# Designing a minibinder against bacterial hemerythrin

Target, a bacterial hemerythrin: MTGIDLMISEHDLIERMLKVMRQASLKLVNSGEINYDDFYAMADFVKVYADEHHHAKEEKILFNRMVEELGETGRVIITHGMLVEHDLGRLHMAELKNALQMHREGTREAVIDVVASAVGYANLLSRHIDKENKMVYTYAQRGLCAQTLAQVDEACEAFEKVQAQKGVQQHYSELVAALEDKYSQ

Starting binder: MTLEELKKMSDDELDAYLDENVFPELEKKVKEEASKIFTEEEVKELIELAQDFKSNYLFYIRNQ

Computed backbone of the complex, before any changes:
Amino acid sequence: MTGIDLMISEHDLIERMLKVMRQASLKLVNSGEINYDDFYAMADFVKVYADEHHHAKEEKILFNRMVEELGETGRVIITHGMLVEHDLGRLHMAELKNALQMHREGTREAVIDVVASAVGYANLLSRHIDKENKMVYTYAQRGLCAQTLAQVDEACEAFEKVQAQKGVQQHYSELVAALEDKYSQ
Amino acid sequence: MTLEELKKMSDDELDAYLDENVFPELEKKVKEEASKIFTEEEVKELIELAQDFKSNYLFYIRNQ
């Protein structure tokens, strides 16, 4: 499995969680009740799996090579596009965590910000993933030389081994499955 | 120009800077460089992606 094929497969797990976030937000809208543990678990998935695991590989391994080797187009797509969208995702998650805290402390209108932040992240990330799968990764696959792609593959494999020793992939795959069972029914 | 310098600009200065120095360069470079790798249709899609970045970028700068 190439490093890019691996990153695409990680998008599938992330998109499953984005659907869960929408479903949990809909249930919140209908019931008026926040399951804090579930929203904190979603935020933890986003921080550790989507950001520290998946986006870190992109930023440190693939995107760095695109910036160095794919001219002004590569530089602008990454620095003004993809990295900005990663940071906007981080902003949505900071807003979600703050809204959850405020609501727990008695600020009732913070429920609006819980829904807005969770759904805002899901919408941003769904469009972001589509851009990466269809355009950004394709540009990298066609534009980077075979030696660079082999180096990306090797670095991704090494990153995966370190994360597997921490149980990251297994833990978050199980979390997504558990929350899917809870919210799809 | 650095992110810290952009953050210090007034709204009018930032809008003018981006319109004059960042986004026209992006479209020009995408047309020149990407046509060597992408089909004409793929280049059009990539240009649309790049143009979507403008509002995200303004929002990002203001929320730093």
């Amino acid at each position: 499995m190439t490093g890019i094929d691996l990153m695409i497969s990680e998008h599938d797990l992330i998109e499953r969680m984005l659907k869960v976030m929408r479903q949990a937000s809909l249930k919140l809208v209908n019931s008026g009740e926040i399951n804090y543990d579930d929203f904190y678990a979603m935020a933890d998935f986003v921080k550790v799996y989507a950001d520290e695991h998946h986006h870190a590989k992109e930023e440190k391994i693939l995107f760095n090579r695109m910036v160095e080797e794919l001219g002004e187009t590569g530089r602008v797509i990454i620095t003004h596009g993809m990295l900005v969208e990663h940071d906007l995702g981080r902003l949505h998650m900071a807003e979600l965590k703050n809204a959850l805290q405020m609501h727990r402390e008695g600020t009732r209108e913070a429920v609006i910000d819980v829904v807005a932040s969770a759904v805002g992240y899901a919408n941003l990330l769904s469009r972001h993933i589509d851009k990466e799968n269809k355009m950004v990764y394709t540009y990298a696959q066609r534009g980077l030389c075979a030696q660079t792609l082999a180096q990306v593959d090797e670095a991704c494999e090494a990153f995966e081994k370190v994360q597997a020793q921490k149980g990251v992939q297994q833990h978050y795959s199980e979390l997504v499955a558990a929350l899917e069972d809870k919210y799809s029914q | 120009m650095t992110l810290e310098e952009l953050k210090k600009m007034s709204d009018d200065e930032l809008d003018a800077y981006l319109d004059e120095n960042v986004f026209p360069e992006l479209e020009k470079k995408v047309k020149e460089e990407a046509s060597k790798i992408f089909t004409e249709e793929e280049v059009k899609e990539l240009i649309e992606l790049a143009q979507d970045f403008k509002s995200n970028y303004l929002f990002y700068i203001r929320n730093q």

All structures and binding changes here come from a model's predictions, not from measurements.

## 1. L46F

Will L46F let the binder engage the target more strongly? Yes, the prediction is stronger binding. Leu46, on the binder's third helix, rests against the target's Ile77 and Met135. Phenylalanine keeps these partners, and its larger ring probably fills the greasy space between them better. Salt bridges also form from binder Glu45 and Asp52 to target Lys134 and Arg127, respectively, although binder Glu33 loses its hold on target Glu72. This variant becomes the best design so far.

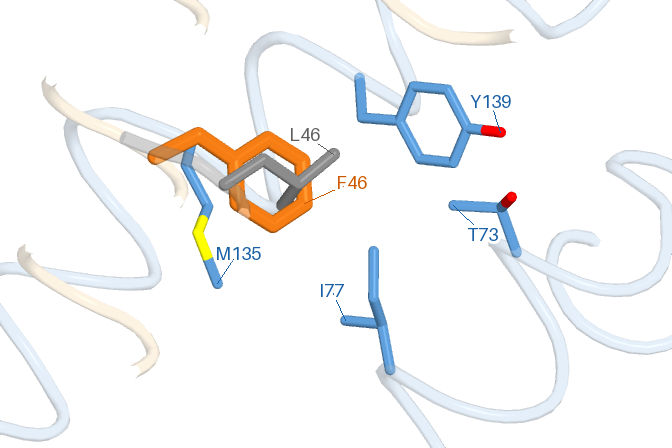
L46F near target Thr73, Ile77, Met135 and Tyr139, with the old side chain gray, the new one orange and target residues blue. These views use one predicted model apiece and draw its polar contacts as dashes; the text follows the consensus of the predictions, so the two can differ.

## 2. L18I, L49I and F53L

Does this variant weaken or strengthen the association with the target? It is predicted to do neither. Binder position 18, on the second helix, makes no lasting contact with either side chain. On the third helix, Ile49 trades the target's Lys134 for Met135, while Leu53 gives up Met135 and reaches Ile77 and Glu85. All three positions stay hydrophobic, and the gains and losses may cancel. The substitutions are not kept.

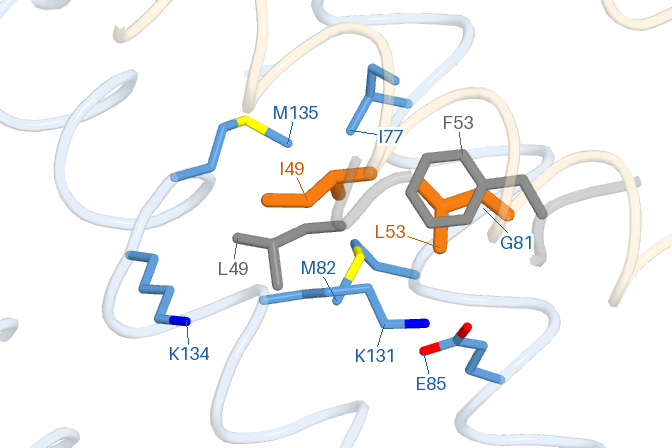
F53L and L49I near target Ile77, Gly81, Met82, Glu85, Lys131, Lys134 and Met135.

## 3. I37L

Is the binder improved by I37L? It appears not; predicted binding worsens. At binder position 37, on the second helix, both isomers touch the target's Tyr139 and Arg142 and form a backbone hydrogen bond to Arg142. The contacts do not explain the loss. Ile37 stays for now.

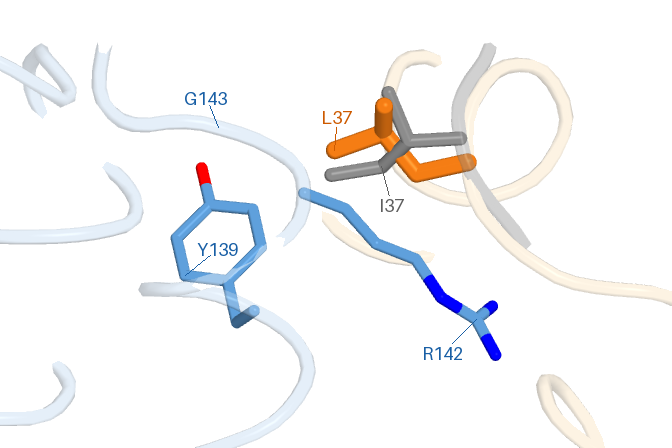
I37L near target Tyr139, Arg142 and Gly143.

## 4. F53L

Will F53L alone give a tighter complex? No, a weaker one is predicted. The binder's Phe53 lies across the target's Gly81, Met82, Lys131 and Met135, whereas leucine loses both methionines. Glycine has no side chain, so it leaves room that a broad ring may cover well. The same substitution is tolerated in variant 2, where leucine reaches more of the target, so its cost seems to depend on its surroundings. Phe53 is retained.

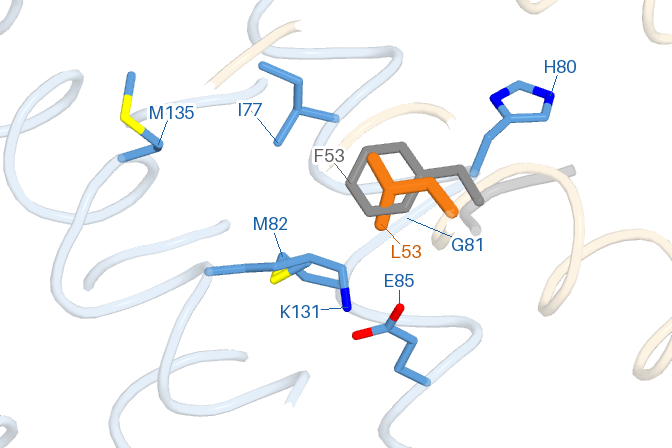
F53L near target Ile77, Gly81, Met82, Lys131 and Met135.

## 5. V22I, P24A, I37L and F59E

Do these substitutions weaken or strengthen the association? The model predicts that they strengthen it. On the binder's second helix, Ile22 touches the target's His80 as valine does, and Leu37 keeps isoleucine's contacts. Position 24 stays off the interface, but replacing proline with alanine may steady the helix. On the third helix, Glu59 keeps the target's Leu88 and loses Leu91. Binder Glu33 also regains a hydrogen bond to the backbone of target Glu72.

No single substitution can take the credit, and I37L is unfavorable by itself. All four carry forward in the best design so far.

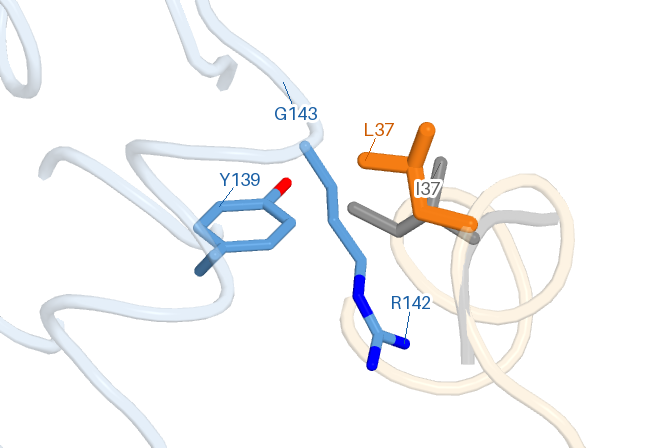
I37L beside target Tyr139, Arg142 and Gly143.

## 6. F46L

Is the binder improved by returning to leucine with F46L? It appears not; computed binding weakens. The binder's Phe46 now spans the target's Thr73, Ile77, Met135 and Tyr139, while leucine reaches only Ile77 and Met135. The salt bridge from binder Asp52 to target Arg127 also disappears. Together with variant 1, this suggests that the pocket suits the larger ring. Phe46 stays.

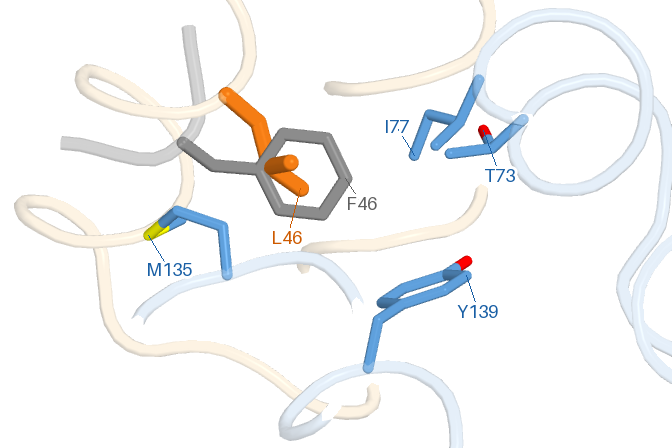
F46L near target Thr73, Ile77, Met135 and Tyr139.

## 7. K29E, F38N, F46M and L49S

Will this set let the binder engage more strongly? No, predicted binding is far weaker. In the loop between the binder's second and third helices, Phe38 lies against the target's Thr138 and Tyr139, contacts that polar asparagine loses. Met46 no longer reaches target Thr73 or Ile77, and the small Ser49 loses Lys134. On the second helix, Glu29 leaves target Glu72, perhaps repelled by its charge, but still bonds to Thr73. Stripping away so much hydrophobic surface is a likely cause, though the effects cannot be separated. None is kept.

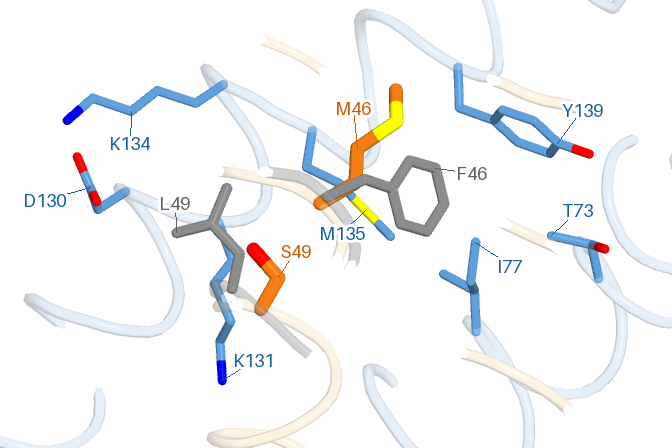
F46M and L49S near target Thr73, Ile77, Lys131, Lys134, Met135 and Tyr139.

## 8. E33Y, F46V, L49W and N56W

Does this variant weaken or strengthen the association? It weakens it greatly in the prediction. The model cannot place the binder reliably, so only the old contacts offer clues. Tyr33 removes a second-helix carboxylate that hydrogen-bonds to the target's Glu72 and Thr73. On the third helix, Val46 shrinks the side chain in the hydrophobic pocket, while tryptophans may crowd the target near Met135 (position 49) and Glu85 (position 56). Any of these could contribute, and the variant is dropped.

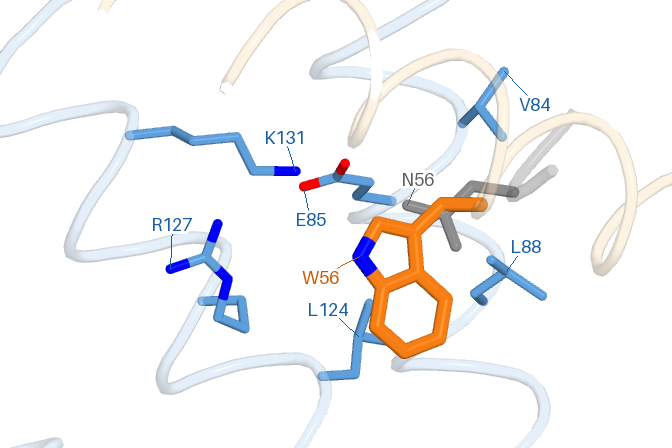
N56W near target Val84, Glu85, Leu88, Leu124, Arg127 and Lys131.

## 9. A34M, F38V, F46W and L49K

Is the binder improved by these substitutions? It appears not; predicted binding is much worse, again without a trustworthy arrangement of the complex. Binder Ala34, on the second helix, and Phe38 and Phe46 all border the target's Tyr139, so resizing them together may spoil the fit. Lys49 would also bring positive charge near the target's Lys131 and Lys134. These explanations are tentative, and the best design so far is unchanged.

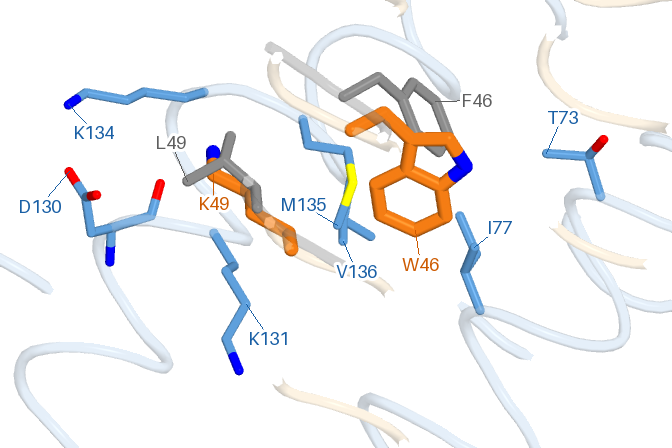
F46W and L49K, laid onto the earlier design's pose, near target Thr73, Ile77, Lys131, Lys134 and Met135.

## 10. E33K, E45F and F46L

Will these changes tighten the complex? No, it is expected to be far weaker. The binder's Glu33 hydrogen-bonds to the backbone of the target's Glu72 and Thr73, and to Thr73 itself. Lysine cannot accept hydrogen bonds as a carboxylate does, and it makes no lasting contact. Leu46 holds only target Met135. On the third helix, Phe45 meets target Lys134 and Met135, where glutamate merely grazes Lys134, but this does not compensate. The drop exceeds that for F46L alone, suggesting a further cost from the other substitutions. All are discarded.

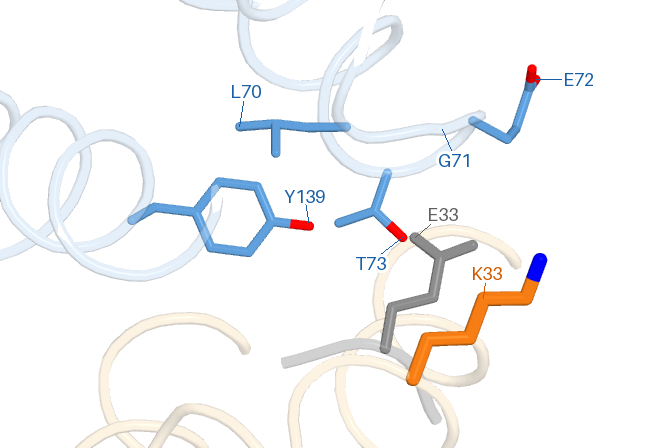
E33K near target Gly71, Glu72 and Thr73.

## 11. L26T, A50L and Y60K

Does this variant weaken or strengthen the association? It is predicted to weaken it. On the binder's second helix, Thr26 keeps the target's Val76 and adds a hydrogen bond to Glu72. On the third, Leu50 only brushes target Val76, much as alanine brushes Met135. Lys60 gains a salt bridge to target Asp87 but loses tyrosine's contact with Leu88. Exposed polar bonds compete with water and may not repay the lost hydrophobic surface. The variant is set aside.

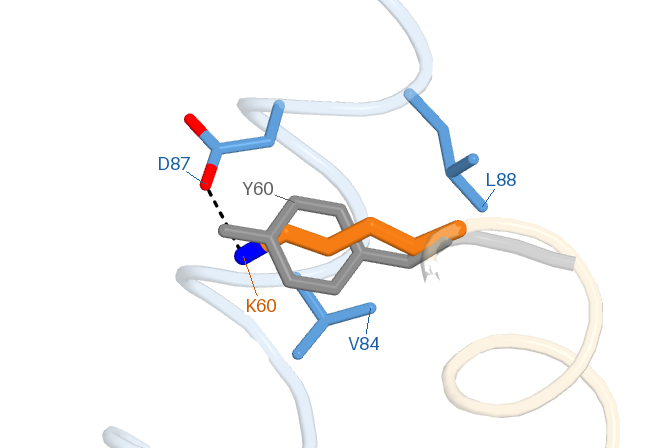
Y60K near target Val84, Asp87 and Leu88.

## 12. V30I, Q51K and N56S

Is the binder improved by this combination? It appears so; predicted binding strengthens. Val30, on the binder's second helix, only grazes the target's Thr73, whereas Ile30 forms a backbone hydrogen bond to it. Since that bond uses the main chain, it probably reflects a shift in how the helix sits. On the third helix, Ser56 keeps asparagine's hydrogen bond to target Glu85 while releasing Leu88, and position 51 stays off the interface. Binder Phe53 also reaches target Glu85. The gain belongs to the set, which carries forward in the best design so far.

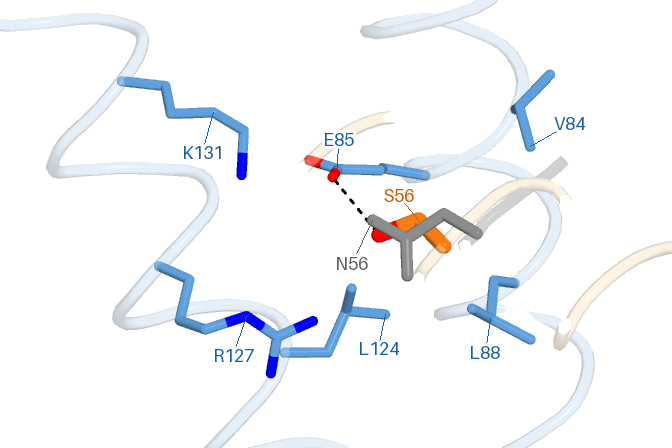
N56S near target Val84, Glu85, Leu88, Arg127 and Lys131.

## 13. D52E

Will D52E let the binder engage more strongly? No, about as strongly, according to the model. Asp52, on the binder's third helix, forms salt bridges with the target's Arg127 and Lys131 but sits near the like-charged Glu85. The longer glutamate keeps both bridges and avoids that close approach, while binder Glu59 loses a hydrogen bond to target His92. Either acid seems to suit this basic patch, and Asp52 stays.

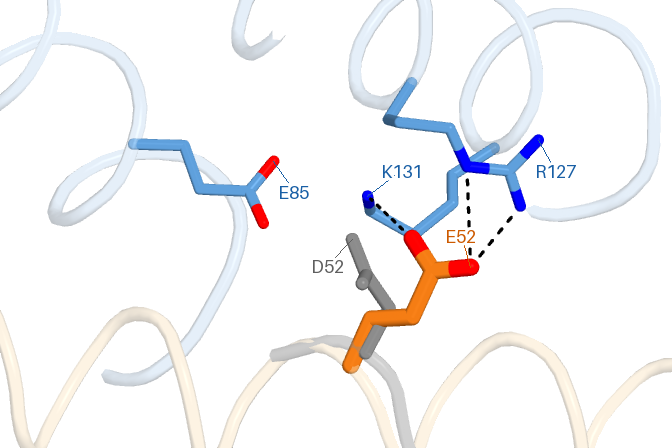
D52E near target Glu85, Arg127 and Lys131.

## 14. L37I, E42F, F46Y and D52E

Do these substitutions weaken or strengthen the association? They weaken it sharply in the prediction. Binder Ile37 keeps the target's Tyr139 but loses Arg142 and Gly143. On the third helix, Phe42 touches target Met135 at the cost of glutamate's salt bridge to Arg142. Tyr46 loses target Thr73 and Tyr139, perhaps because its hydroxyl fits the pocket poorly. Glu52 keeps its salt bridges and is neutral alone, so the other three are likelier causes. Nothing carries forward.

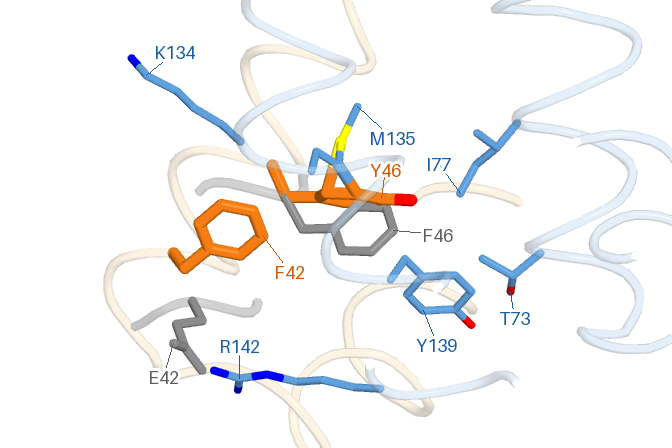
F46Y and E42F near target Thr73, Ile77, Met135, Tyr139 and Arg142.

## 15. L26F, E33K, L49E and Y57F

Is the binder improved by this set? It appears not; modelled binding is far worse. Binder Phe26 keeps the target's Val76 and Ile77, and Phe57, on the third helix, keeps His80 and Val84. Lys33, however, loses glutamate's hydrogen bonds. Glu49 loses leucine's contacts with target Lys131 and Lys134 and lies near the negative Asp130. The two charged substitutions are the likelier sources of the loss, though neither is isolated. The variant is dropped.

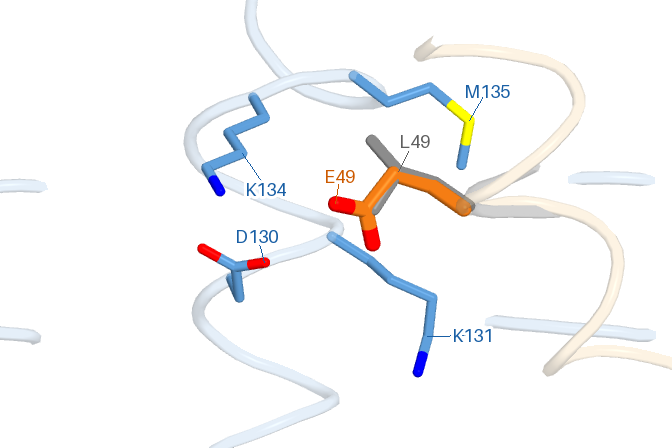
L49E near target Asp130, Lys131, Lys134 and Met135.

## 16. E33V

Will E33V give stronger engagement? No, predicted binding is far weaker. Valine only skims the target's Thr73 and Tyr139 and cannot replace glutamate's hydrogen bonds to Glu72 and Thr73. Binder Lys29 and Ile30 also lose their backbone bonds to target Thr73. This single substitution suggests that Glu33 anchors the second helix, consistent with the large losses in every variant that replaces it. Glu33 stays.

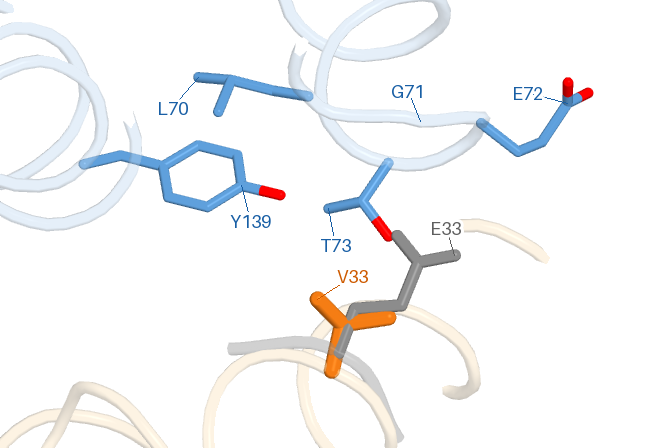
E33V near target Gly71, Glu72, Thr73 and Tyr139.

## 17. L26I, F53L and R62L

Does this variant weaken or strengthen the association? The model predicts weakening. Binder Ile26 keeps the target's Val76 but loses Ile77, and Leu53 loses Met135. Position 62, on the third helix, stays clear of the target with either side chain. Thinner hydrophobic contact plausibly explains the result, in line with F53L alone. These substitutions are not kept.

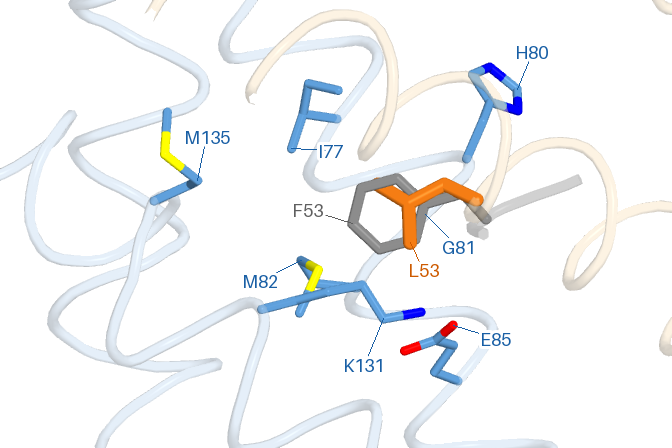
F53L near target Ile77, Gly81, Met82, Glu85, Lys131 and Met135.

## What the target wants from a binder

The best design overall is variant 12, which carries V22I, P24A, V30I, I37L, L46F, Q51K, N56S and F59E. It is predicted to bind far better than the starting binder, with a confidently modelled interface.

Final binder: MTLEELKKMSDDELDAYLDENIFAELEKKIKEEASKLFTEEEVKEFIELAKDFKSSYLEYIRNQ

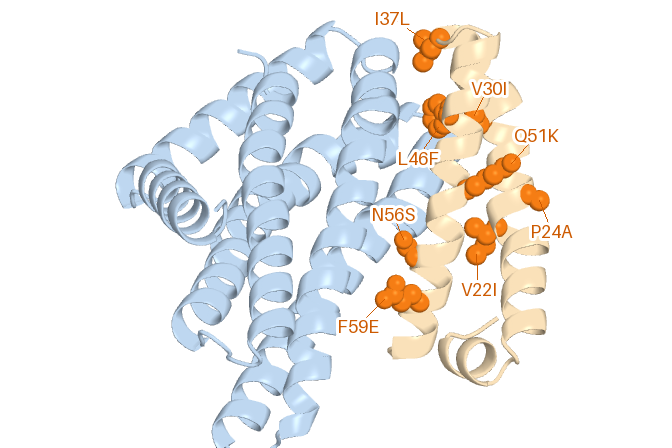
The final complex, with the target pale blue, the binder pale orange and side chains that differ from the start as orange spheres.

The predictions favor a hydrophobic center built on two binder phenylalanines: Phe46 among the target's Thr73, Ile77, Met135 and Tyr139, and Phe53 over Gly81, Met82 and Met135. Leucine alone at either position lowers predicted binding. Binder Leu26, Phe38 and Leu49 extend this surface, though their substitutions occur only in combinations.

Around that center, the predictions favor well-placed polar groups. The clearest is binder Glu33, bonded to the target's Glu72 and Thr73. Binder position 52 takes either acid opposite target Arg127 and Lys131. The best design also pairs binder Glu42 with target Arg142 and binder Ser56 with target Glu85, although neither pairing is tested alone.

The predictions argue against replacing the binder's Glu33 or shrinking its central rings. Less certainly, they disfavor tyrosine or tryptophan at binder position 46, polar, charged or very bulky side chains at 49, and trading hydrophobic contact for exposed polar bonds.